Researcher: The target is a DUF7296 domain-containing protein from Pseudonocardiaceae: MKFYEFRQTNTGGRFVFDRARGITKHVVIEATSAEEANRRASEIGLNFDDADTCCGERWQLAEDFDGCGGYDVPTVEDGSTPAEELVPEVGYLELEGPHVYVHHANGVIAGYADPGPTA

The starting nanobody, numbered sequentially along its chain, is: QVQLVESGGGLVQAGGSLRLSCAASGFTYLVWRMEWYRQAPGKEREGLAAIDHDGHGTRYADSVKGRFTISRDNAKNTVYLQMNSLKPEDTAVYYCNVEARPSRTRLLLYWGQGTQVTVSA

Predicted structure:
Amino acid sequence: MKFYEFRQTNTGGRFVFDRARGITKHVVIEATSAEEANRRASEIGLNFDDADTCCGERWQLAEDFDGCGGYDVPTVEDGSTPAEELVPEVGYLELEGPHVYVHHANGVIAGYADPGPTA
Amino acid sequence: QVQLVESGGGLVQAGGSLRLSCAASGFTYLVWRMEWYRQAPGKEREGLAAIDHDGHGTRYADSVKGRFTISRDNAKNTVYLQMNSLKPEDTAVYYCNVEARPSRTRLLLYWGQGTQVTVSA
């Protein structure tokens, strides 16, 4: 099992957020291959046909290079940052929710959010 | 192991009432929020009602406000949805969603398997 990052671009001048489906700026999917991760991403609701001339494609398909792909732990920013350690961006309209969702193979969705002003 | 068990669905005549239950077990973390959703065939999943861990923060979708009431029994770790004045348009699979919070910066989302509600004309 590997973890595949799907990073959302600001296509159409906005991000798509959907708490119920576990969609935010960074979506990480636990899968056996990039093909499985892409299939699950589509089932979750990631639209790989959503693009514009301003910002390009909202989501890009995951790939396995030379029979290898994904990471052994949930990471973002092309594997450089553990999902739980991502420093939240100042999001549009002060996003009140996770900036990373990790979709585990067992169906559990883990969200990682800003601790808020009292942290 | 975490389990969510929905019950109380079934067939009911228009104008009738049903009470859905979702019993949550196996949590080692605070169950912060419990919510009800529904999904009719060919439609997107719709949020209906939410209740916070202390019972003060209830919220309702406009489509069910005044007809549906969410409540929570923390001793039983169970959330309820009282549905009154049911309409054929309320026919859907109803899902329980539970948000647990292991810490201030981490949440875990669990979905139940759903329970069918069918409202006949």

Modeller: Every structure and binding effect discussed here is predicted by computation, not measured.

Researcher: The first design is R106A+L109P, in CDR3. R106 packs against target Y112, while L109 packs against target I109 and shares backbone hydrogen bonding with it. Does binding rise?

Modeller: No, predicted binding falls, and no reliable pose emerges. Proline lacks a backbone NH and probably disrupts pairing with the target's strand, though the trimmed arginine may also matter.

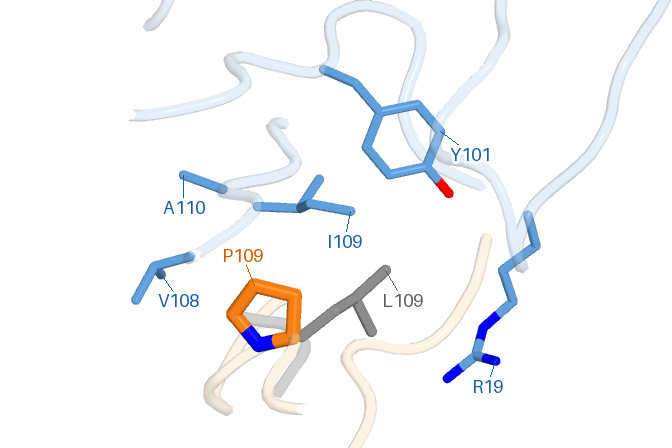
L109P, laid onto the earlier pose near target I109, with the old side chain gray, the new one orange and target residues blue. Only one of the repeated predictions is pictured each time, with dashes for its possible hydrogen bonds; the discussion ignores those that don't recur across predictions.

Researcher: T105V+L109W replaces that leucine and T105, which rests on target P115 and hydrogen-bonds to target A113, backbone to backbone. Is binding unchanged?

Modeller: No, computed binding goes down, with the binder's placement uncertain. Tryptophan may be too bulky here, but valine also removes a hydroxyl.

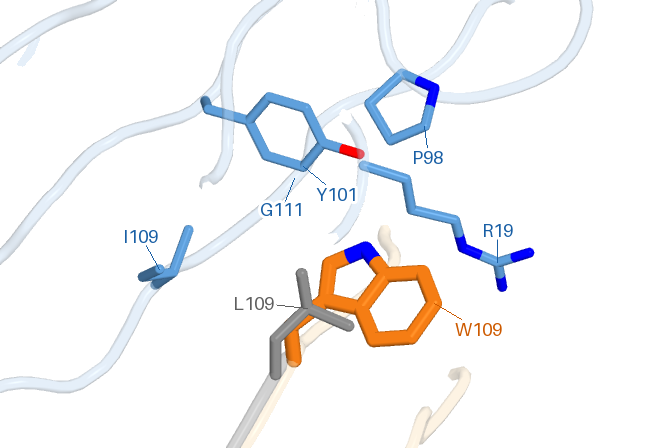
L109W near target R19, Y101 and I109.

Researcher: R104 hydrogen-bonds to target T118 and the backbone of P115. L107 packs on target P98 and G111, pairing with the latter's backbone. Would R104G+L107F help or hurt?

Modeller: Neither, really, in the prediction. G104 has no lasting contact, F107 keeps leucine's partners, and T105 gains packing on target A113. The arginine's hydrogen bonds look dispensable, unless the edits offset each other.

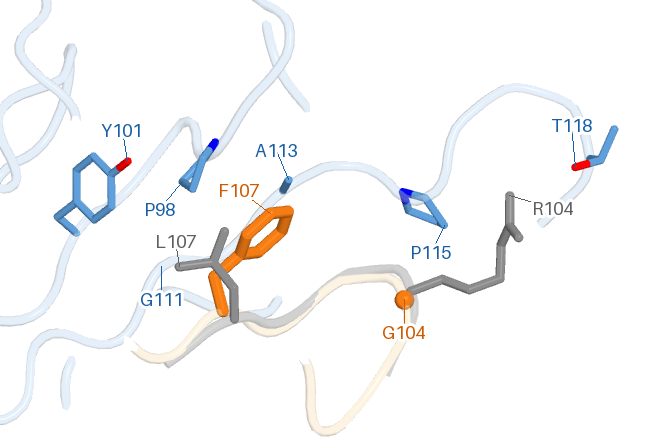
R104G and L107F near target P98, G111, P115 and T118.

Researcher: T105Y+L109Y puts tyrosines where threonine meets target A113 and P115 and leucine meets target I109. Should I prioritize it?

Modeller: No, deprioritize it: expected binding falls and the pose is unresolved. Either large ring could crowd the paired backbones.

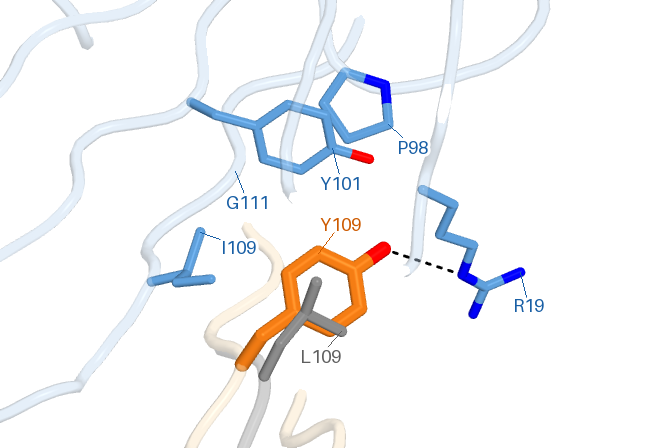
L109Y near target R19, Y101 and I109.

Researcher: E99, in CDR3, forms a salt bridge with target R19, and R106 lies against target Y112. Does E99W+R106L bind more tightly than the reference, still the starting design?

Modeller: No, less tightly by prediction, with no dependable pose. Tryptophan removes a negative charge beside target R19, and leucine lacks arginine's flat, charged tip to lay against a tyrosine. Either could be costly.

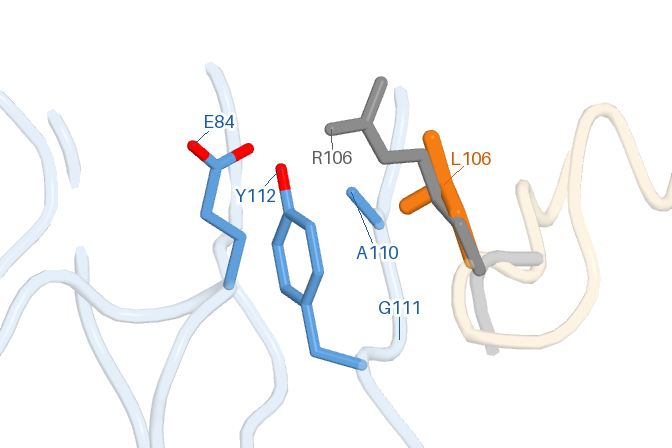
R106L near target E84 and Y112.

Researcher: L107I+L108Y changes the leucine on target P98 and G111, and its neighbour on target A110. Does binding rise?

Modeller: No, modelled binding stays flat. Both replacements keep those contacts, including the backbone bond to target G111, so these positions seem to allow some variation in shape.

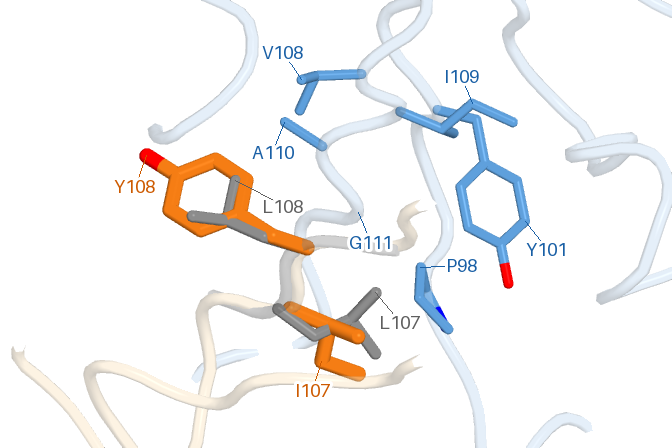
L107I and L108Y near target P98, A110 and G111.

Researcher: Does L107Y+L108V, replacing the same leucines over target P98, G111 and A110, leave binding unchanged?

Modeller: No, predicted binding goes down, and the binder has no settled position. Phenylalanine was tolerated at binder position 107, so tyrosine's hydroxyl is one suspect. Valine's shorter reach is another.

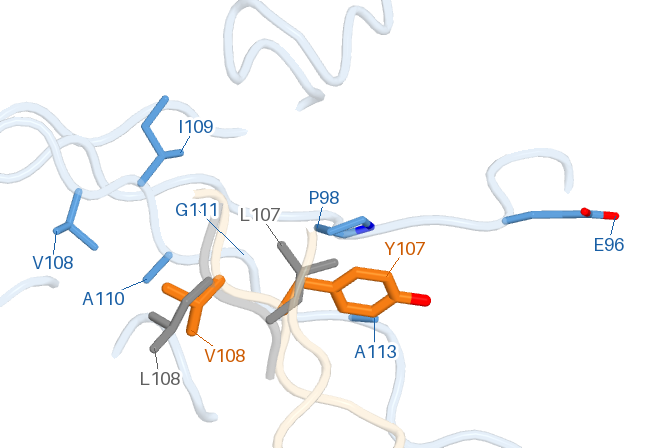
L107Y and L108V near target P98, A110 and G111.

Researcher: N97, at the base of CDR3, only grazes target R19, while T105 meets target A113 and P115. Would N97M+T105H help or hurt?

Modeller: It is predicted to help, and becomes the reference. M97 still grazes target R19, and H105 keeps threonine's backbone bond and packing. These contacts don't explain the gain or show which edit supplies it.

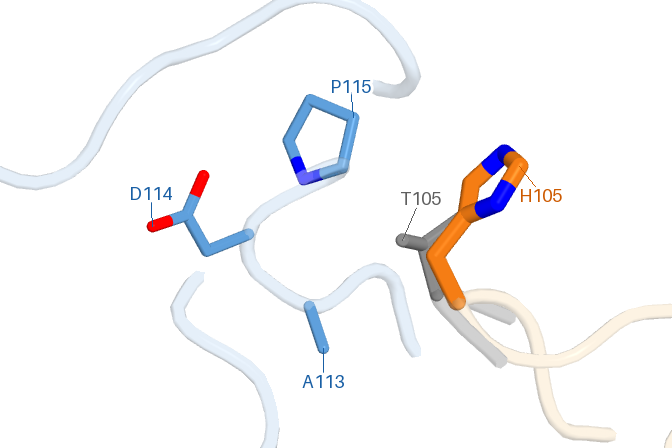
T105H near target A113, D114 and P115.

Researcher: In this reference, R104 no longer holds a steady contact with the target. Should I prioritize R104N?

Modeller: Yes, computed binding rises greatly, and this becomes the reference. N104 merely brushes target T118, while L109 gains packing on target R19. The benefit may be indirect, with the loop settling differently, but so faint a contact cannot account for it.

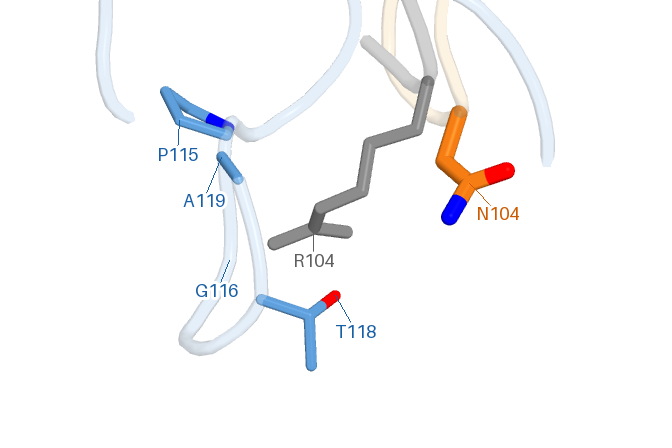
R104N near target P115, G116 and T118.

Researcher: R106 lies on target Y112, and L107 on target P98 and G111. Does R106M+L107F bind more tightly than the reference?

Modeller: No, it is expected to bind less tightly. Both keep their partners, F107 adds target A113, and framework W111 gains a hydrogen bond to target A20's backbone. However, L109 loses its packing on target R19. Since an earlier design tolerated F107, I suspect the loss of arginine, without being able to isolate it.

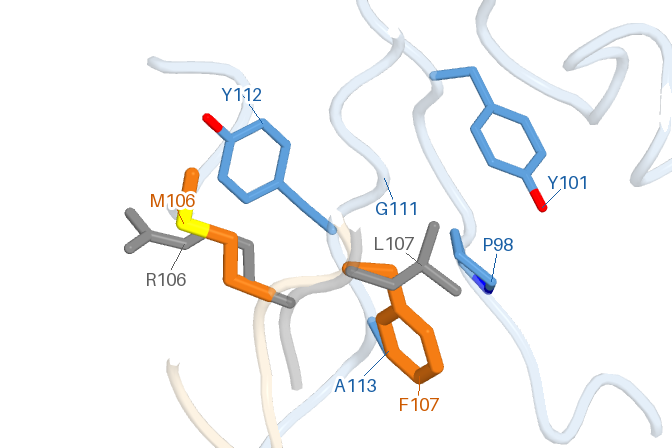
R106M and L107F near target P98, G111, Y112 and A113.

Researcher: H105 now packs on target A113 and P115 and pairs with the A113 backbone; L107 still covers target P98 and G111. Does binding rise after H105N+L107Y?

Modeller: No, predicted binding falls sharply, leaving no trustworthy pose. Tyrosine at binder position 107 again accompanies a loss, perhaps because its hydroxyl suits this nonpolar patch poorly. Losing histidine's ring could contribute too.

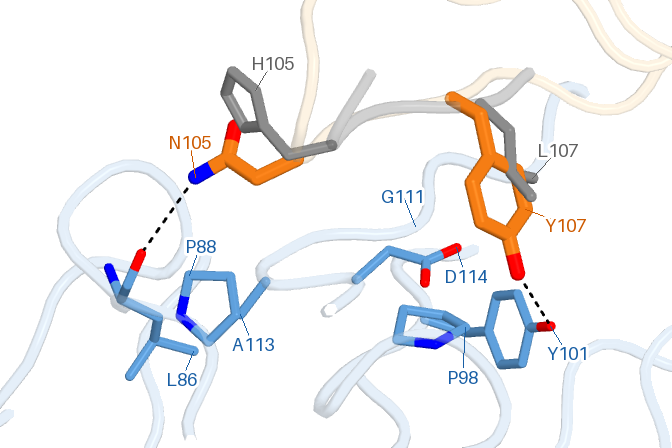
H105N and L107Y near target P88, P98, G111 and A113.

Researcher: L109 sits against target R19 and I109, and Y110 against target V108. Does L109Y+Y110F leave binding unchanged?

Modeller: No, modelled binding drops steeply, and the pose is uncertain. Y110F only removes a hydroxyl, so the larger change, leucine to tyrosine, seems the likelier cause.

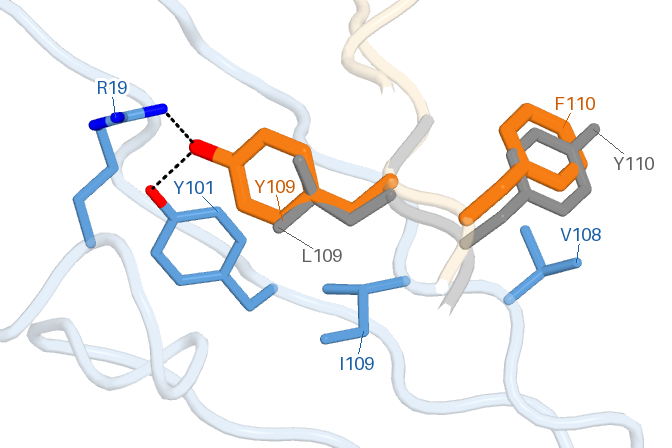
L109Y and Y110F near target R19, V108 and I109.

Researcher: Would L108I+L109M help or hurt? Those leucines touch target A110 and target R19 and I109, respectively.

Modeller: It is predicted to hurt badly, with no convincing placement. Both edits preserve hydrophobicity and approximate size, which suggests that exact shape matters at one or both positions.

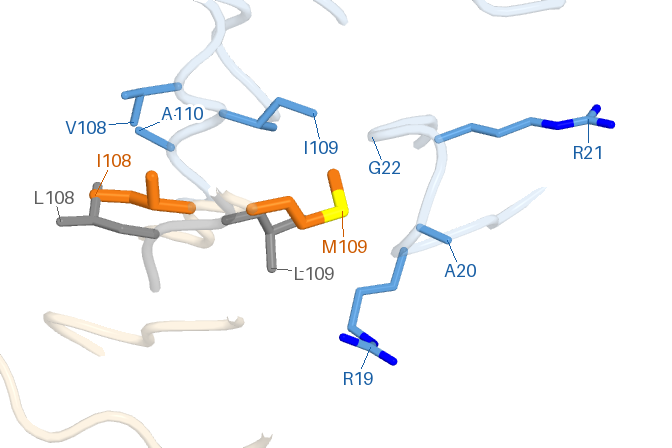
L108I and L109M, laid onto the earlier pose near target R19, I109 and A110.

Researcher: L109F alone changes the leucine that packs on target R19 and I109. Should I prioritize it?

Modeller: No, expected binding falls a long way. The pose shifts: F109 keeps the backbone bond to target I109 but packs on target P98 and G111, which L107 stops packing against. The ring apparently fits leucine's site poorly and takes over its neighbour's.

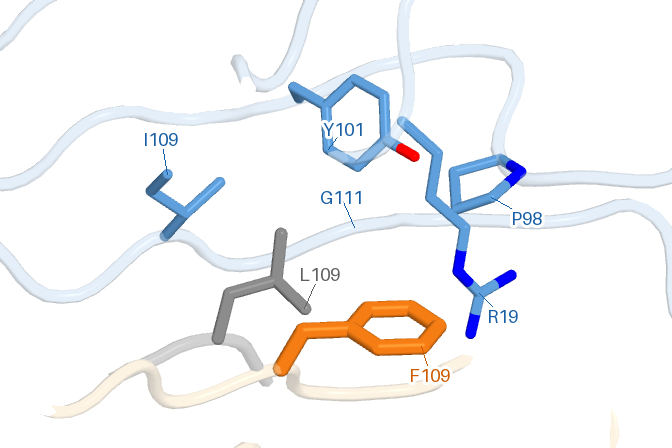
L109F near target R19, P98, I109 and G111.

Researcher: Framework A49 has no persistent target contact, and Y110 packs on target V108. Does A49E+Y110I bind more tightly than the reference?

Modeller: Yes, more tightly by prediction, so it becomes the reference. E49 makes no steady contact either, and I110 stays on target V108. Elsewhere, W32 in CDR1 and R101 in CDR3 gain packing on target P117, R101 forms a salt bridge with target D114, and H105 leaves target P115. Isoleucine favors strands and may suit the valine surface, but neither edit can take sole credit.

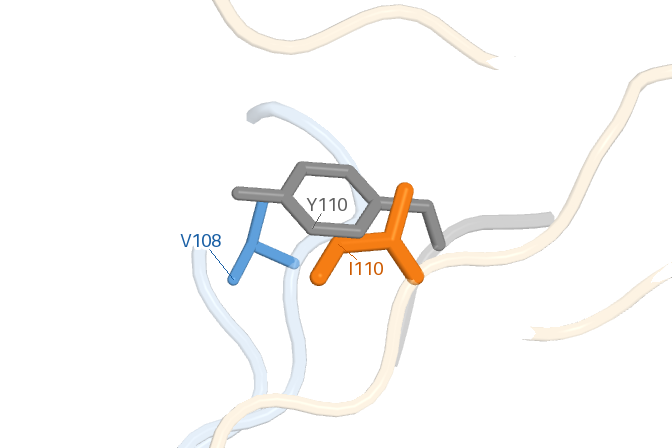
Y110I beside target V108.

Researcher: N104 now skims target D114, G116 and P117. L109 packs on target R19, Y101 and I109. Does binding rise after N104G+L109V?

Modeller: No, computed binding falls sharply. G104 has no stable contact, and V109 keeps only target I109, including the backbone bond. E44 in the framework loses its salt bridge with target R21, R101 leaves target P117, and L107 loses packing on target G111. Valine is probably too short to fill the site, though glycine may also loosen the loop.

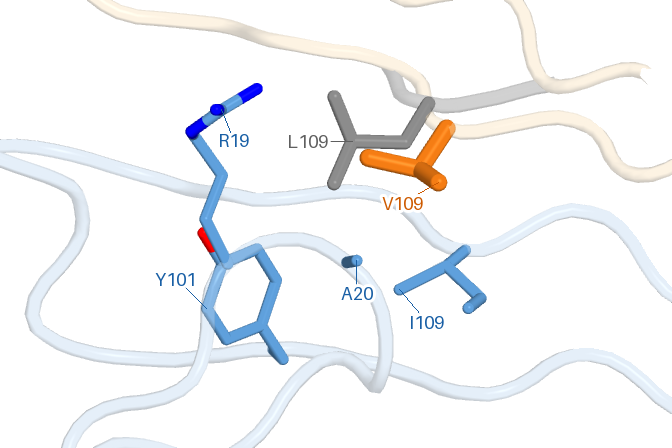
L109V near target R19, Y101 and I109.

Researcher: Does N104V, at that light contact with target D114, G116 and P117, leave binding unchanged?

Modeller: Yes, essentially unchanged in the prediction. Valine skims the same residues, suggesting that the earlier gain did not depend on asparagine's amide. The reference keeps N104.

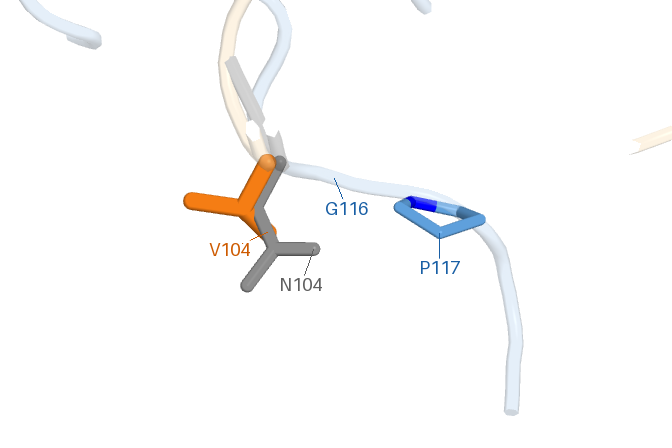
N104V near target G116 and P117.

Researcher: E99 bridges to target R19, and L108 rests on target V108 and A110. Would E99D+L108I help or hurt?

Modeller: It hurts predicted binding considerably. The salt bridge and the packing both survive, although R101 comes away from target P117. Shorter reach or branching nearer the backbone might strain the fit, but the contacts leave so large a loss unexplained.

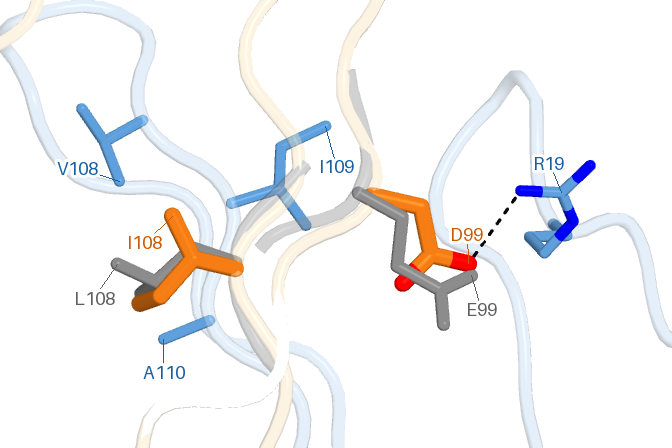
E99D and L108I near target R19, V108 and A110.

Researcher: Which design is best overall?

Modeller: The one carrying A49E+N97M+R104N+T105H+Y110I, which has a confidently modelled interface and is predicted to bind far better than the start: QVQLVESGGGLVQAGGSLRLSCAASGFTYLVWRMEWYRQAPGKEREGLEAIDHDGHGTRYADSVKGRFTISRDNAKNTVYLQMNSLKPEDTAVYYCMVEARPSNHRLLLIWGQGTQVTVSA

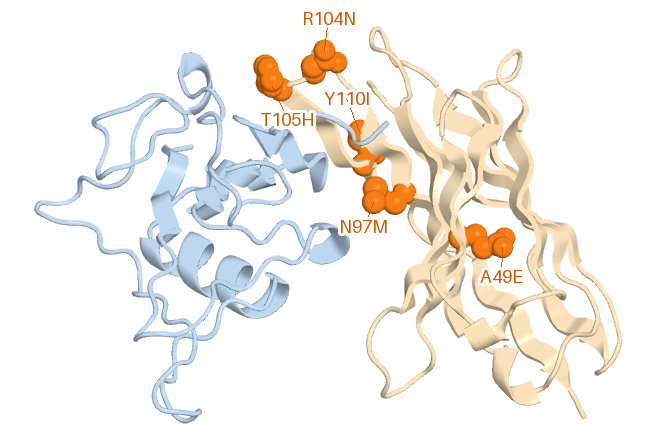
The final complex, with the target pale blue, the binder pale orange and the changed side chains as orange spheres.

Researcher: What does this target want from a binder?

Modeller: The predictions favor a CDR3 that pairs its backbone with the target's, through L109 to target I109, L107 to target G111, and H105 to target A113 and D114. Leucine is the best-supported choice at binder position 109, packing on target R19, Y101 and I109. Every design replacing it fares worse, though only phenylalanine appears alone.

Along that stretch of the binder, they favor a nonpolar residue at 107, leucine or tyrosine at 108, and arginine at 106 against target Y112. Histidine at 105, on target P88, and isoleucine at 110, on target V108, each arrive in a favorable pair of edits. At 104, asparagine or valine is preferred to arginine.

Around the strand, the favored design has E35 and E99 bridging to target R19, E44 to target R21, and R101 to target D114. Binder Y37 and W111 pack on target A20, and W32 on target P117.

The predictions argue most clearly against replacing binder L109. More tentatively, because these edits always come paired, they disfavor tyrosine at binder position 107, valine or isoleucine at 108, and replacing R106 or E99.